How can a binder grip a site made mostly of β-strands, where threonines, asparagines and an aspartate are interspersed with a few alanines and an isoleucine? Such a surface offers little hydrophobic bulk, and its polar groups need new partners when they give up water. That was the problem posed to a nanobody by a DUF4402 domain-containing protein from a marine sediment metagenome. All structures and binding effects described here were predicted rather than measured.

Target sequence: MSDKRELGERPSFPVASTAFAQLSFPNGATGATLIDTATLNINGVIEQIEIEISTFTDGAKTMTINIASAQNANLFNEGSLADATTHLKQALSFKNSADADFNPALVDGALTLTGTISGDPGASGGTVDVTIFYR

Starting nanobody: QVQLVETGGGLVQAGGSLRLSCAASGNIFSIFIMGWFRQAPGKQRELVAAILDTGYPIYADSVKGRFTISRDNTKGSVYLQMNSLKPEDTAVYYCAATLERVHTHYFDYWGRGTQVTVSS

Here is the predicted structure of the unmutated complex.
Amino acid sequence: MSDKRELGERPSFPVASTAFAQLSFPNGATGATLIDTATLNINGVIEQIEIEISTFTDGAKTMTINIASAQNANLFNEGSLADATTHLKQALSFKNSADADFNPALVDGALTLTGTISGDPGASGGTVDVTIFYR
Amino acid sequence: QVQLVETGGGLVQAGGSLRLSCAASGNIFSIFIMGWFRQAPGKQRELVAAILDTGYPIYADSVKGRFTISRDNTKGSVYLQMNSLKPEDTAVYYCAATLERVHTHYFDYWGRGTQVTVSS
């Protein structure tokens, strides 16, 4: 049994926090199968958003993903996200321009995640997995 | 319980405008999404526009840039401003609402519908 210590204080490794939701777009159901929503609870600053969109069977689809709080309807809003793709979006802490994927925001509470698909999900339907990384 | 009443439908010339209104009554402060659907004869009912209680709007591709949805949460009202109307916009327009915040594929409350007819 050994106790390995380096010179100086042993580093602590902060645990990255994540919040996850899956949106579902089932086939041909009556009503509005083009929209799904979920609630995410976050206490911290959003640093990265990962959006994984499944393959939809009857032609390529695009997705619009919005994340809103009670105070800001557009914390994150991106359209034309291709299906069968994982999209990685990062906060750009050094930019104040339209070049950022999104601006970091302090969030304490519930966020509404909204997905909108460009057309009929097809016979198998599909999903969107959204993971938010924050601290 | 929520009840929905649409107003503002009618006959209009192509290129013209109409404004639809929908008033909710009952449990209006619990309404999460309000929206407009339309159904033309022989076609499936389709989403036109929806708006979340946060004010985030959603539009079908066929109406983007021409239609604007807005919402007054304190009155429980939703509005659809329809500009640059085309004959293919002719349909019965239905106001719809859901209180569900998860799996919002289905709207639970529907109005009776209002006819919009666009003549060439």
């Amino acid at each position: 049994m050994s106790d390995k210590r380096e010179l100086g204080e042993r580093p602590s490794f902060p645990v990255a926090s994540t919040a996850f939701a899956q949106l579902s777009f089932p086939n041909g159901a009556t009503g509005a199968t083009l929209i799904d929503t979920a609630t995410l609870n976050i206490n911290g600053v959003i640093e990265q958003i990962e959006i994984e969109i499944s393959t939809f069977t009857d032609g390529a689809k695009t997705m619009t993903i919005n994340i809103a709080s009670a105070q800001n309807a557009n914390l994150f809003n991106e359209g034309s996200l291709a299906d069968a793709t994982t999209h990685l979006k990062q906060a750009l802490s050094f930019k104040n321009s339209a070049d950022a994927d999104f601006n970091p925001a302090l969030v304490d509470g519930a966020l509404t995640l909204t997905g909108t698909i460009s057309g009929d999900p097809g016979a198998s339907g599909g999903t969107v997995d959204v993971t938010i990384f924050y601290r | 319980q929520v009840q929905l009443v649409e107003t503002g439908g009618g006959l209009v010339q192509a290129g013209g405008s109409l404004r639809l209104s929908c008033a909710a009554s009952g449990n209006i402060f619990s309404i999460f999404i309000m929206g407009w659907f339309r159904q033309a004869p022989g076609k499936q009912r389709e989403l036109v526009a929806a708006i979340l209680d946060t004010g985030y709007p959603i539009y079908a591709d066929s109406v983007k840039g021409r239609f604007t949805i807005s919402r007054d949460n304190t009155k429980g009202s939703v509005y659809l401003q329809m500009n640059s109307l085309k004959p293919e916009d002719t349909a019965v327009y239905y106001c719809a609402a859901t209180l569900e915040r998860v799996h919002t594929h289905y709207f639970d409350y529907w109005g009776r519908g209002t006819q919009v007819t666009v003549s060439s």

Numbering is sequential along each chain, not by an antibody scheme. Each mutant was made from, and compared with, the best design so far, called the reference.

## Mutant 1: Val102Asp and Tyr106Glu

Val102Asp and Tyr106Glu, both in CDR3, were predicted to improve binding greatly. Val102 had only grazed target Thr37, whereas Asp102 hydrogen-bonded to the backbone of target Thr39. Tyr106 had lacked a steady contact, and Glu106 just reached target Ala32. Nearby, binder His103 gained a backbone-to-backbone hydrogen bond with target Thr37, while binder Thr104 lost its bond to that backbone. Better polar pairing along the strand may explain the gain, though neither mutation was tested alone. Both were carried forward.

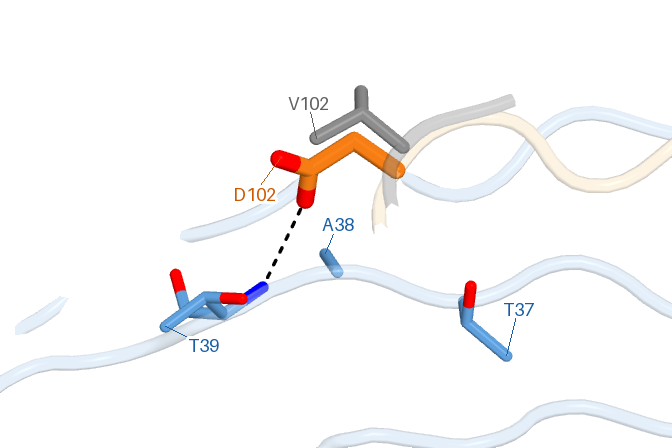
Val102Asp beside target Thr37, Ala38 and Thr39, with the old side chain gray, the new one orange and target residues blue. These views use one predicted model apiece and draw its polar contacts as dashes; the discussion ignores those that don't recur across predictions.

## Mutant 2: Phe32Asn and Phe107Trp

With Phe32Asn in CDR1 and Phe107Trp in CDR3, the mutant came out ahead in the prediction. Phe32 had rested against target Thr37 and Thr112; Asn32 instead hydrogen-bonded to Thr37, plausibly because an amide suits a hydroxyl-bearing neighbor. Trp107 covered target Ala32 as phenylalanine had, and the backbone of binder His103 gained a bond to target Asp36. The pair shared the credit and entered the reference.

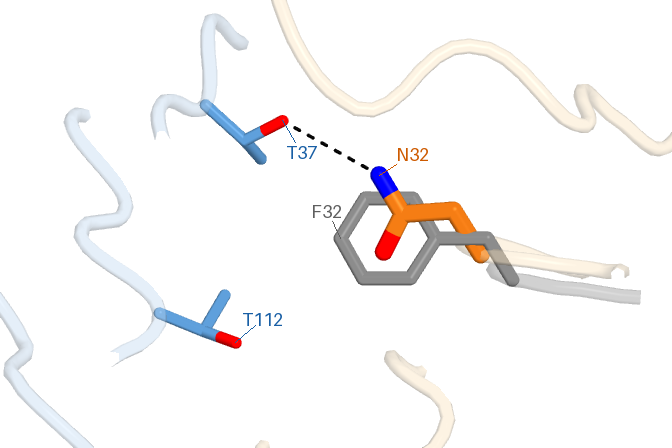
Phe32Asn with target Thr37 and Thr112.

## Mutant 3: Pro57Thr and His105Gly

Pro57Thr in CDR2 together with His105Gly in CDR3 was predicted to improve binding. Position 57 had no steady target contact before or after. His105 had hydrogen-bonded to the backbones of target Ser24 and Ile35 and leaned on Thr33 and Asp36, while Gly105 merely brushed target Ala32 and Thr33. Binder Glu106 now settled against Thr33. The contacts alone did not explain the gain; glycine may have let the loop sit more comfortably. Both mutations were kept.

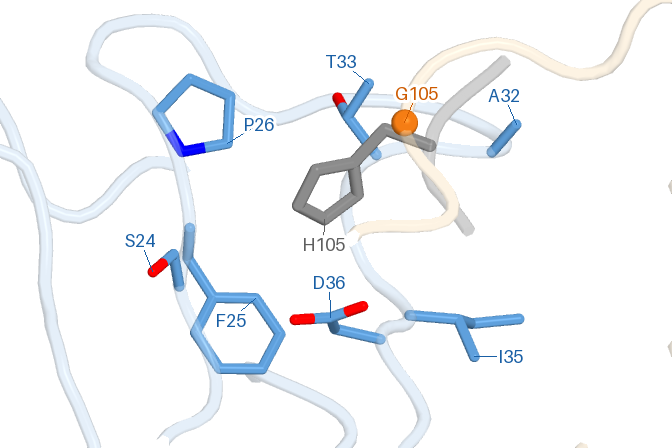
His105Gly among target Ser24, Pro26, Ala32, Thr33, Ile35 and Asp36.

## Mutant 4: Ile33Ser and Gly55Trp

Ile33Ser in CDR1 and Gly55Trp in CDR2 were predicted to impair binding severely. Ile33 had lightly touched target Ile35 and Thr37, and Gly55 had grazed target Ala73. The mutant could not be placed confidently, so its contacts were unknown. Serine may have removed hydrophobic support, or tryptophan may have crowded the loop. Neither was kept.

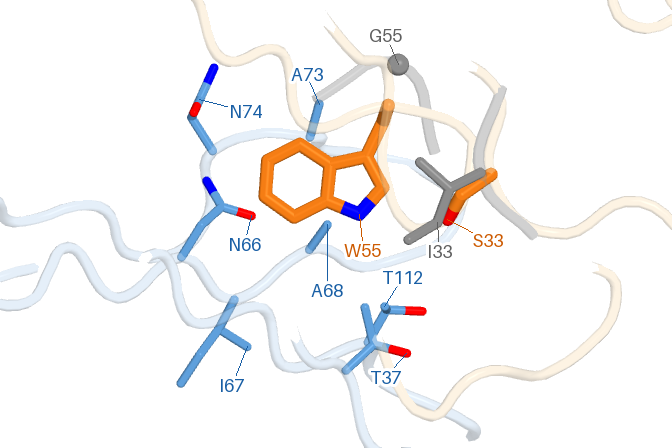
Gly55Trp and Ile33Ser laid onto the reference pose, near target Thr37, Asn66, Ala68 and Ala73.

## Mutant 5: Thr104His and Trp107Phe

The CDR3 pair Thr104His and Trp107Phe came out far behind in the prediction. Thr104 had hydrogen-bonded to the backbone of target Ile35 and held Asp36 through both side chain and backbone; His104 retained only side-chain bonding to Asp36. Phe107 still covered target Ala32. Binder Asp102 gained bonds to target Thr39, but binder Leu52, His103 and Glu106 lost contacts. The compact threonine probably fitted the strand better, although the smaller ring at 107 may also have mattered. The reference stood.

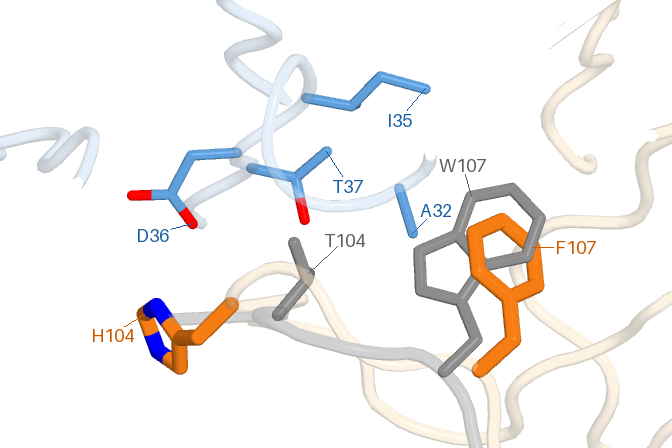
Thr104His and Trp107Phe with target Ala32, Ile35, Asp36 and Thr37.

## Mutant 6: Ile33Val and Ile58Phe

Combining Ile33Val with Ile58Phe in CDR2 was predicted to impair binding sharply, and both were dropped. Ile58 had packed against target Ile35, which binder Ile33 also skimmed. No reliable complex emerged for the mutant. A rigid ring may have fitted this aliphatic contact poorly, but the shortening at 33 could equally have contributed.

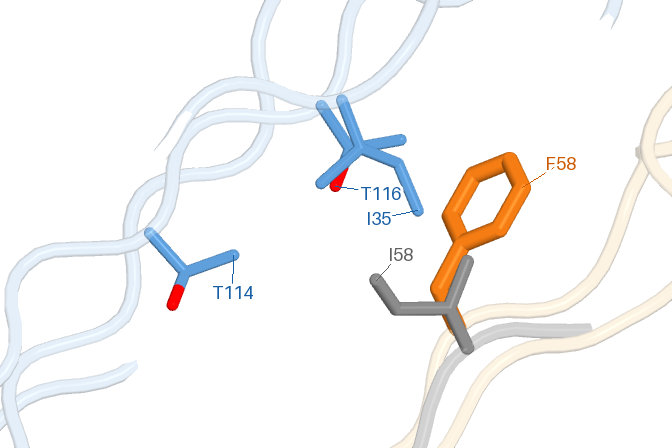
Ile58Phe with target Ile35, Thr114 and Thr116.

## Mutant 7: Tyr56Leu and Trp107Val

Tyr56Leu in CDR2 and Trp107Val left the mutant far behind in the prediction. Tyr56 had lain against target Asn66 and Thr114, and Trp107 against target Ala32. The nanobody now adopted a different pose, with Leu56 on target Arg135 and Val107 on target Phe13. This suggested that one or both aromatic faces had helped hold the original orientation. The reference was retained.

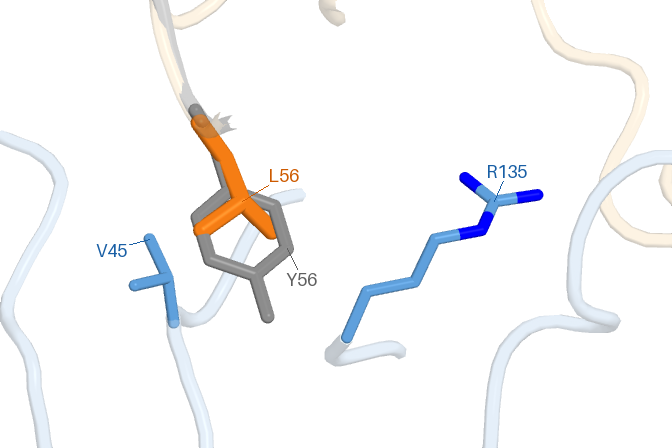
Tyr56Leu near target Val45 and Arg135, with the old binder laid onto the new pose.

## Mutant 8: Asn32Leu and Ile33Leu

The adjacent CDR1 mutations Asn32Leu and Ile33Leu were predicted to impair binding greatly. Leu32 replaced the hydrogen bond to target Thr37 with simple packing, while position 33 kept its faint contacts. Binder Leu52 gained contact with target Thr112 and binder His103 a bond to target Asp36, but binder Glu106 left target Thr33. As in mutant 2, the design with asparagine at 32 fared better, suggesting a preference for hydrogen bonding there. Both leucines were discarded.

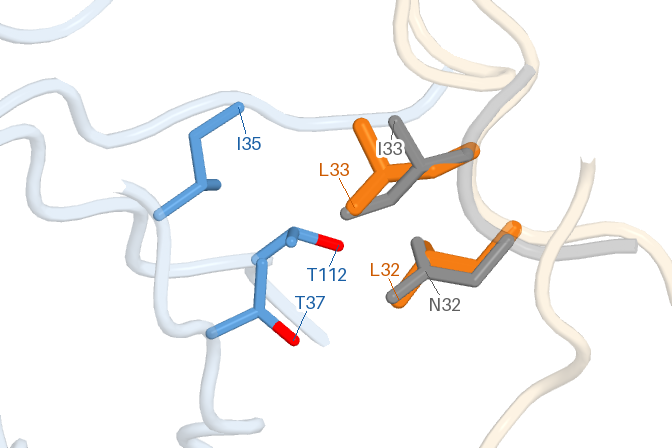
Asn32Leu and Ile33Leu with target Ile35, Thr37 and Thr112.

## Mutant 9: Ile58Phe and Asp102Lys

Ile58Phe with Asp102Lys came out far behind in the prediction and was not adopted. In the reference, Ile58 met target Ile35, while Asp102 by now only skimmed target Gln22, Asp36, Thr37 and Ala38. The mutant had no trustworthy pose. Its shared fate with mutant 6 cast suspicion on Phe58, without clearing the charge reversal.

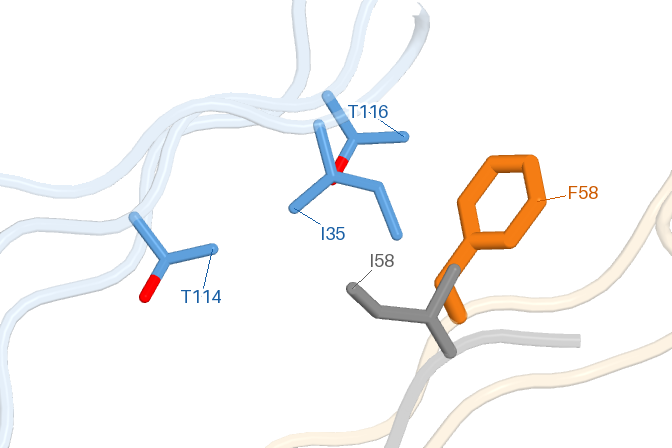
Ile58Phe beside target Ile35, Thr114 and Thr116.

## Mutant 10: Tyr56Glu and His103Tyr

Tyr56Glu and the CDR3 mutation His103Tyr were predicted to impair binding heavily. Tyr56 had covered target Asn66 and Thr114, and the His103 backbone had bonded to target Asp36; the new contacts could not be modelled confidently. Glutamate is costly to bury and may have been a poor substitute for a ring, while tyrosine could have disturbed CDR3. The reference stayed.

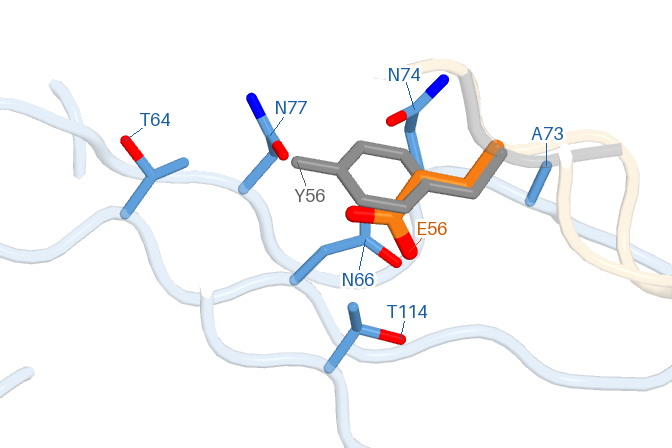
Tyr56Glu laid onto the reference pose, near target Asn66, Asn77 and Thr114.

## Mutant 11: Thr104Arg and Glu106Val

In the prediction, Thr104Arg with Glu106Val fell far behind. Arg104 only grazed target Asp36, forfeiting threonine's hydrogen bonds, and Val106 lost glutamate's contact with target Thr33. Binder Arg101 gained a bond to target Thr112, but binder Asn32 and Leu52 lost their holds on target Thr37 and Thr114, respectively. Like histidine, arginine may have been too bulky at 104. Neither mutation was retained.

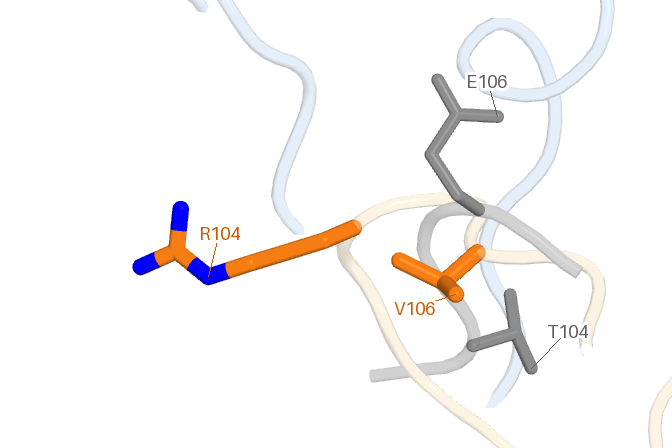
Thr104Arg and Glu106Val, with the old binder laid onto the new pose and no target residue close enough to draw.

## Mutant 12: Thr54Ile and Arg101Asp

Thr54Ile in CDR2 and Arg101Asp in CDR3 were predicted to impair binding severely, so both were set aside. Thr54 had rested on target Ala68, and Arg101 had bonded to target Thr37 through its own backbone. Aspartate could in principle do the same, and without a dependable mutant structure the contacts left the loss unexplained.

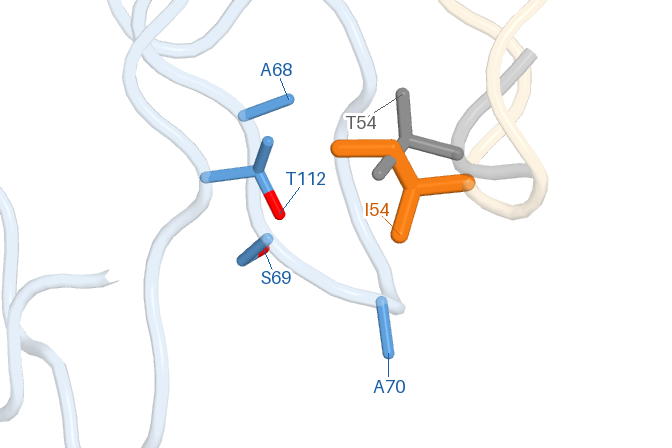
Thr54Ile with target Ala68, Ser69, Ala70 and Thr112.

## Mutant 13: Tyr56Trp and Ile58Val

The CDR2 pair Tyr56Trp and Ile58Val came out far behind in the prediction. No convincing pose replaced the one with Tyr56 on target Asn66 and Thr114 and Ile58 on target Ile35. Both mutations preserved chemical class, suggesting that exact size and shape mattered at one or both positions. The reference was unchanged.

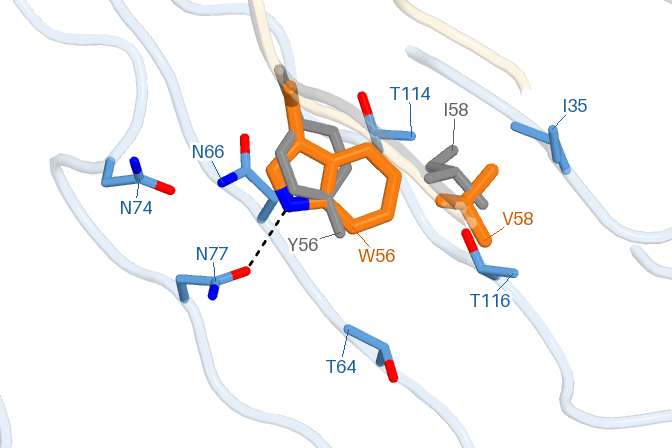
Tyr56Trp and Ile58Val among target Ile35, Asn66, Asn77, Thr114 and Thr116.

## Mutant 14: Asn32Ser and Ala50Thr

Asn32Ser, paired with Ala50Thr in CDR2, was predicted to impair binding greatly. Ser32 made no steady contact, perhaps being too short to reach target Thr37 as asparagine had. Thr50 pressed against target Ile35, which alanine had only brushed, while binder Glu106 lost target Thr33. Added packing thus did not guarantee a better prediction, and the pair was dropped.

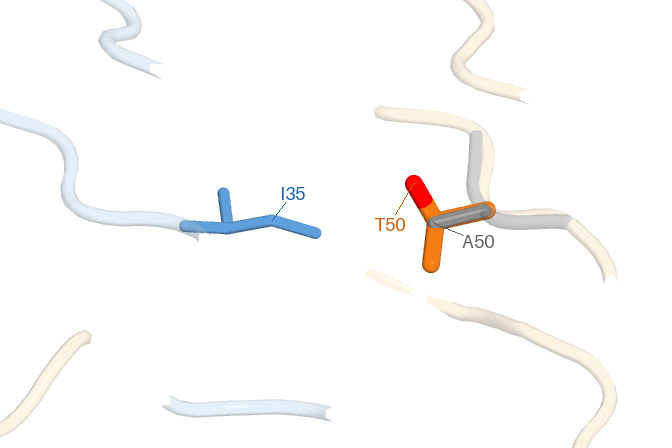
Ala50Thr beside target Ile35.

## Mutant 15: Leu52Asn and Asp102Tyr

Leu52Asn in CDR2 and Asp102Tyr put the mutant far behind in the prediction. Leu52 had leaned on target Thr114, and Asp102 had lightly touched target Gln22 and the strand around Thr37. The mutant's placement was uncertain; lost nonpolar packing at 52 or added bulk at 102 could have been responsible. Neither was kept.

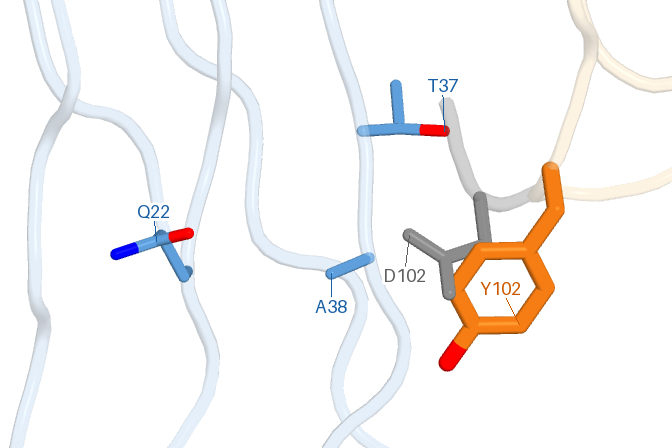
Asp102Tyr laid onto the reference pose, near target Gln22, Thr37 and Ala38.

## What the predictions favored

The best design overall was mutant 3, far ahead of the start in the prediction. It carried Phe32Asn, Pro57Thr, Val102Asp, His105Gly, Tyr106Glu and Phe107Trp, and its interface was modelled confidently.

Final nanobody: QVQLVETGGGLVQAGGSLRLSCAASGNIFSINIMGWFRQAPGKQRELVAAILDTGYTIYADSVKGRFTISRDNTKGSVYLQMNSLKPEDTAVYYCAATLERDHTGEWDYWGRGTQVTVSS

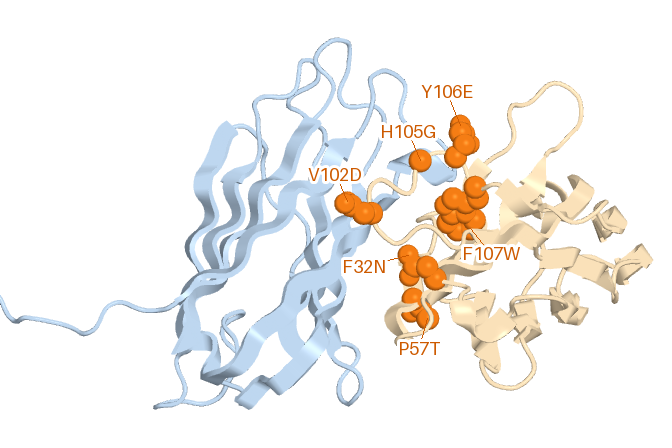
The whole final complex, with the target pale blue, the binder pale orange and side chains that differ from the start as orange spheres.

The predictions favored hydrogen bonding along target Ile35 to Thr37, supplied by the binder's amide at 32, a compact hydroxyl side chain at 104, and the backbones of 101, 103 and 104. Around this, they favored close packing: binder Trp107 and framework Phe37 on target Ala32, aliphatic Ile58 and framework Leu47 on target Ile35, Leu52 on target Thr114, Thr54 on target Ala68, and the Tyr56 ring on target Asn66 and Thr114. The preferred CDR3 also had aspartate at 102, glycine at 105, and Glu106 against target Thr33.

Because mutations came in pairs, single-position lessons remained inferences. The predictions argued against hydrophobic or shorter residues at binder position 32, bulk at 104, lysine or tyrosine at 102, and replacing Ile33, Tyr56 or Ile58, even with close chemical relatives.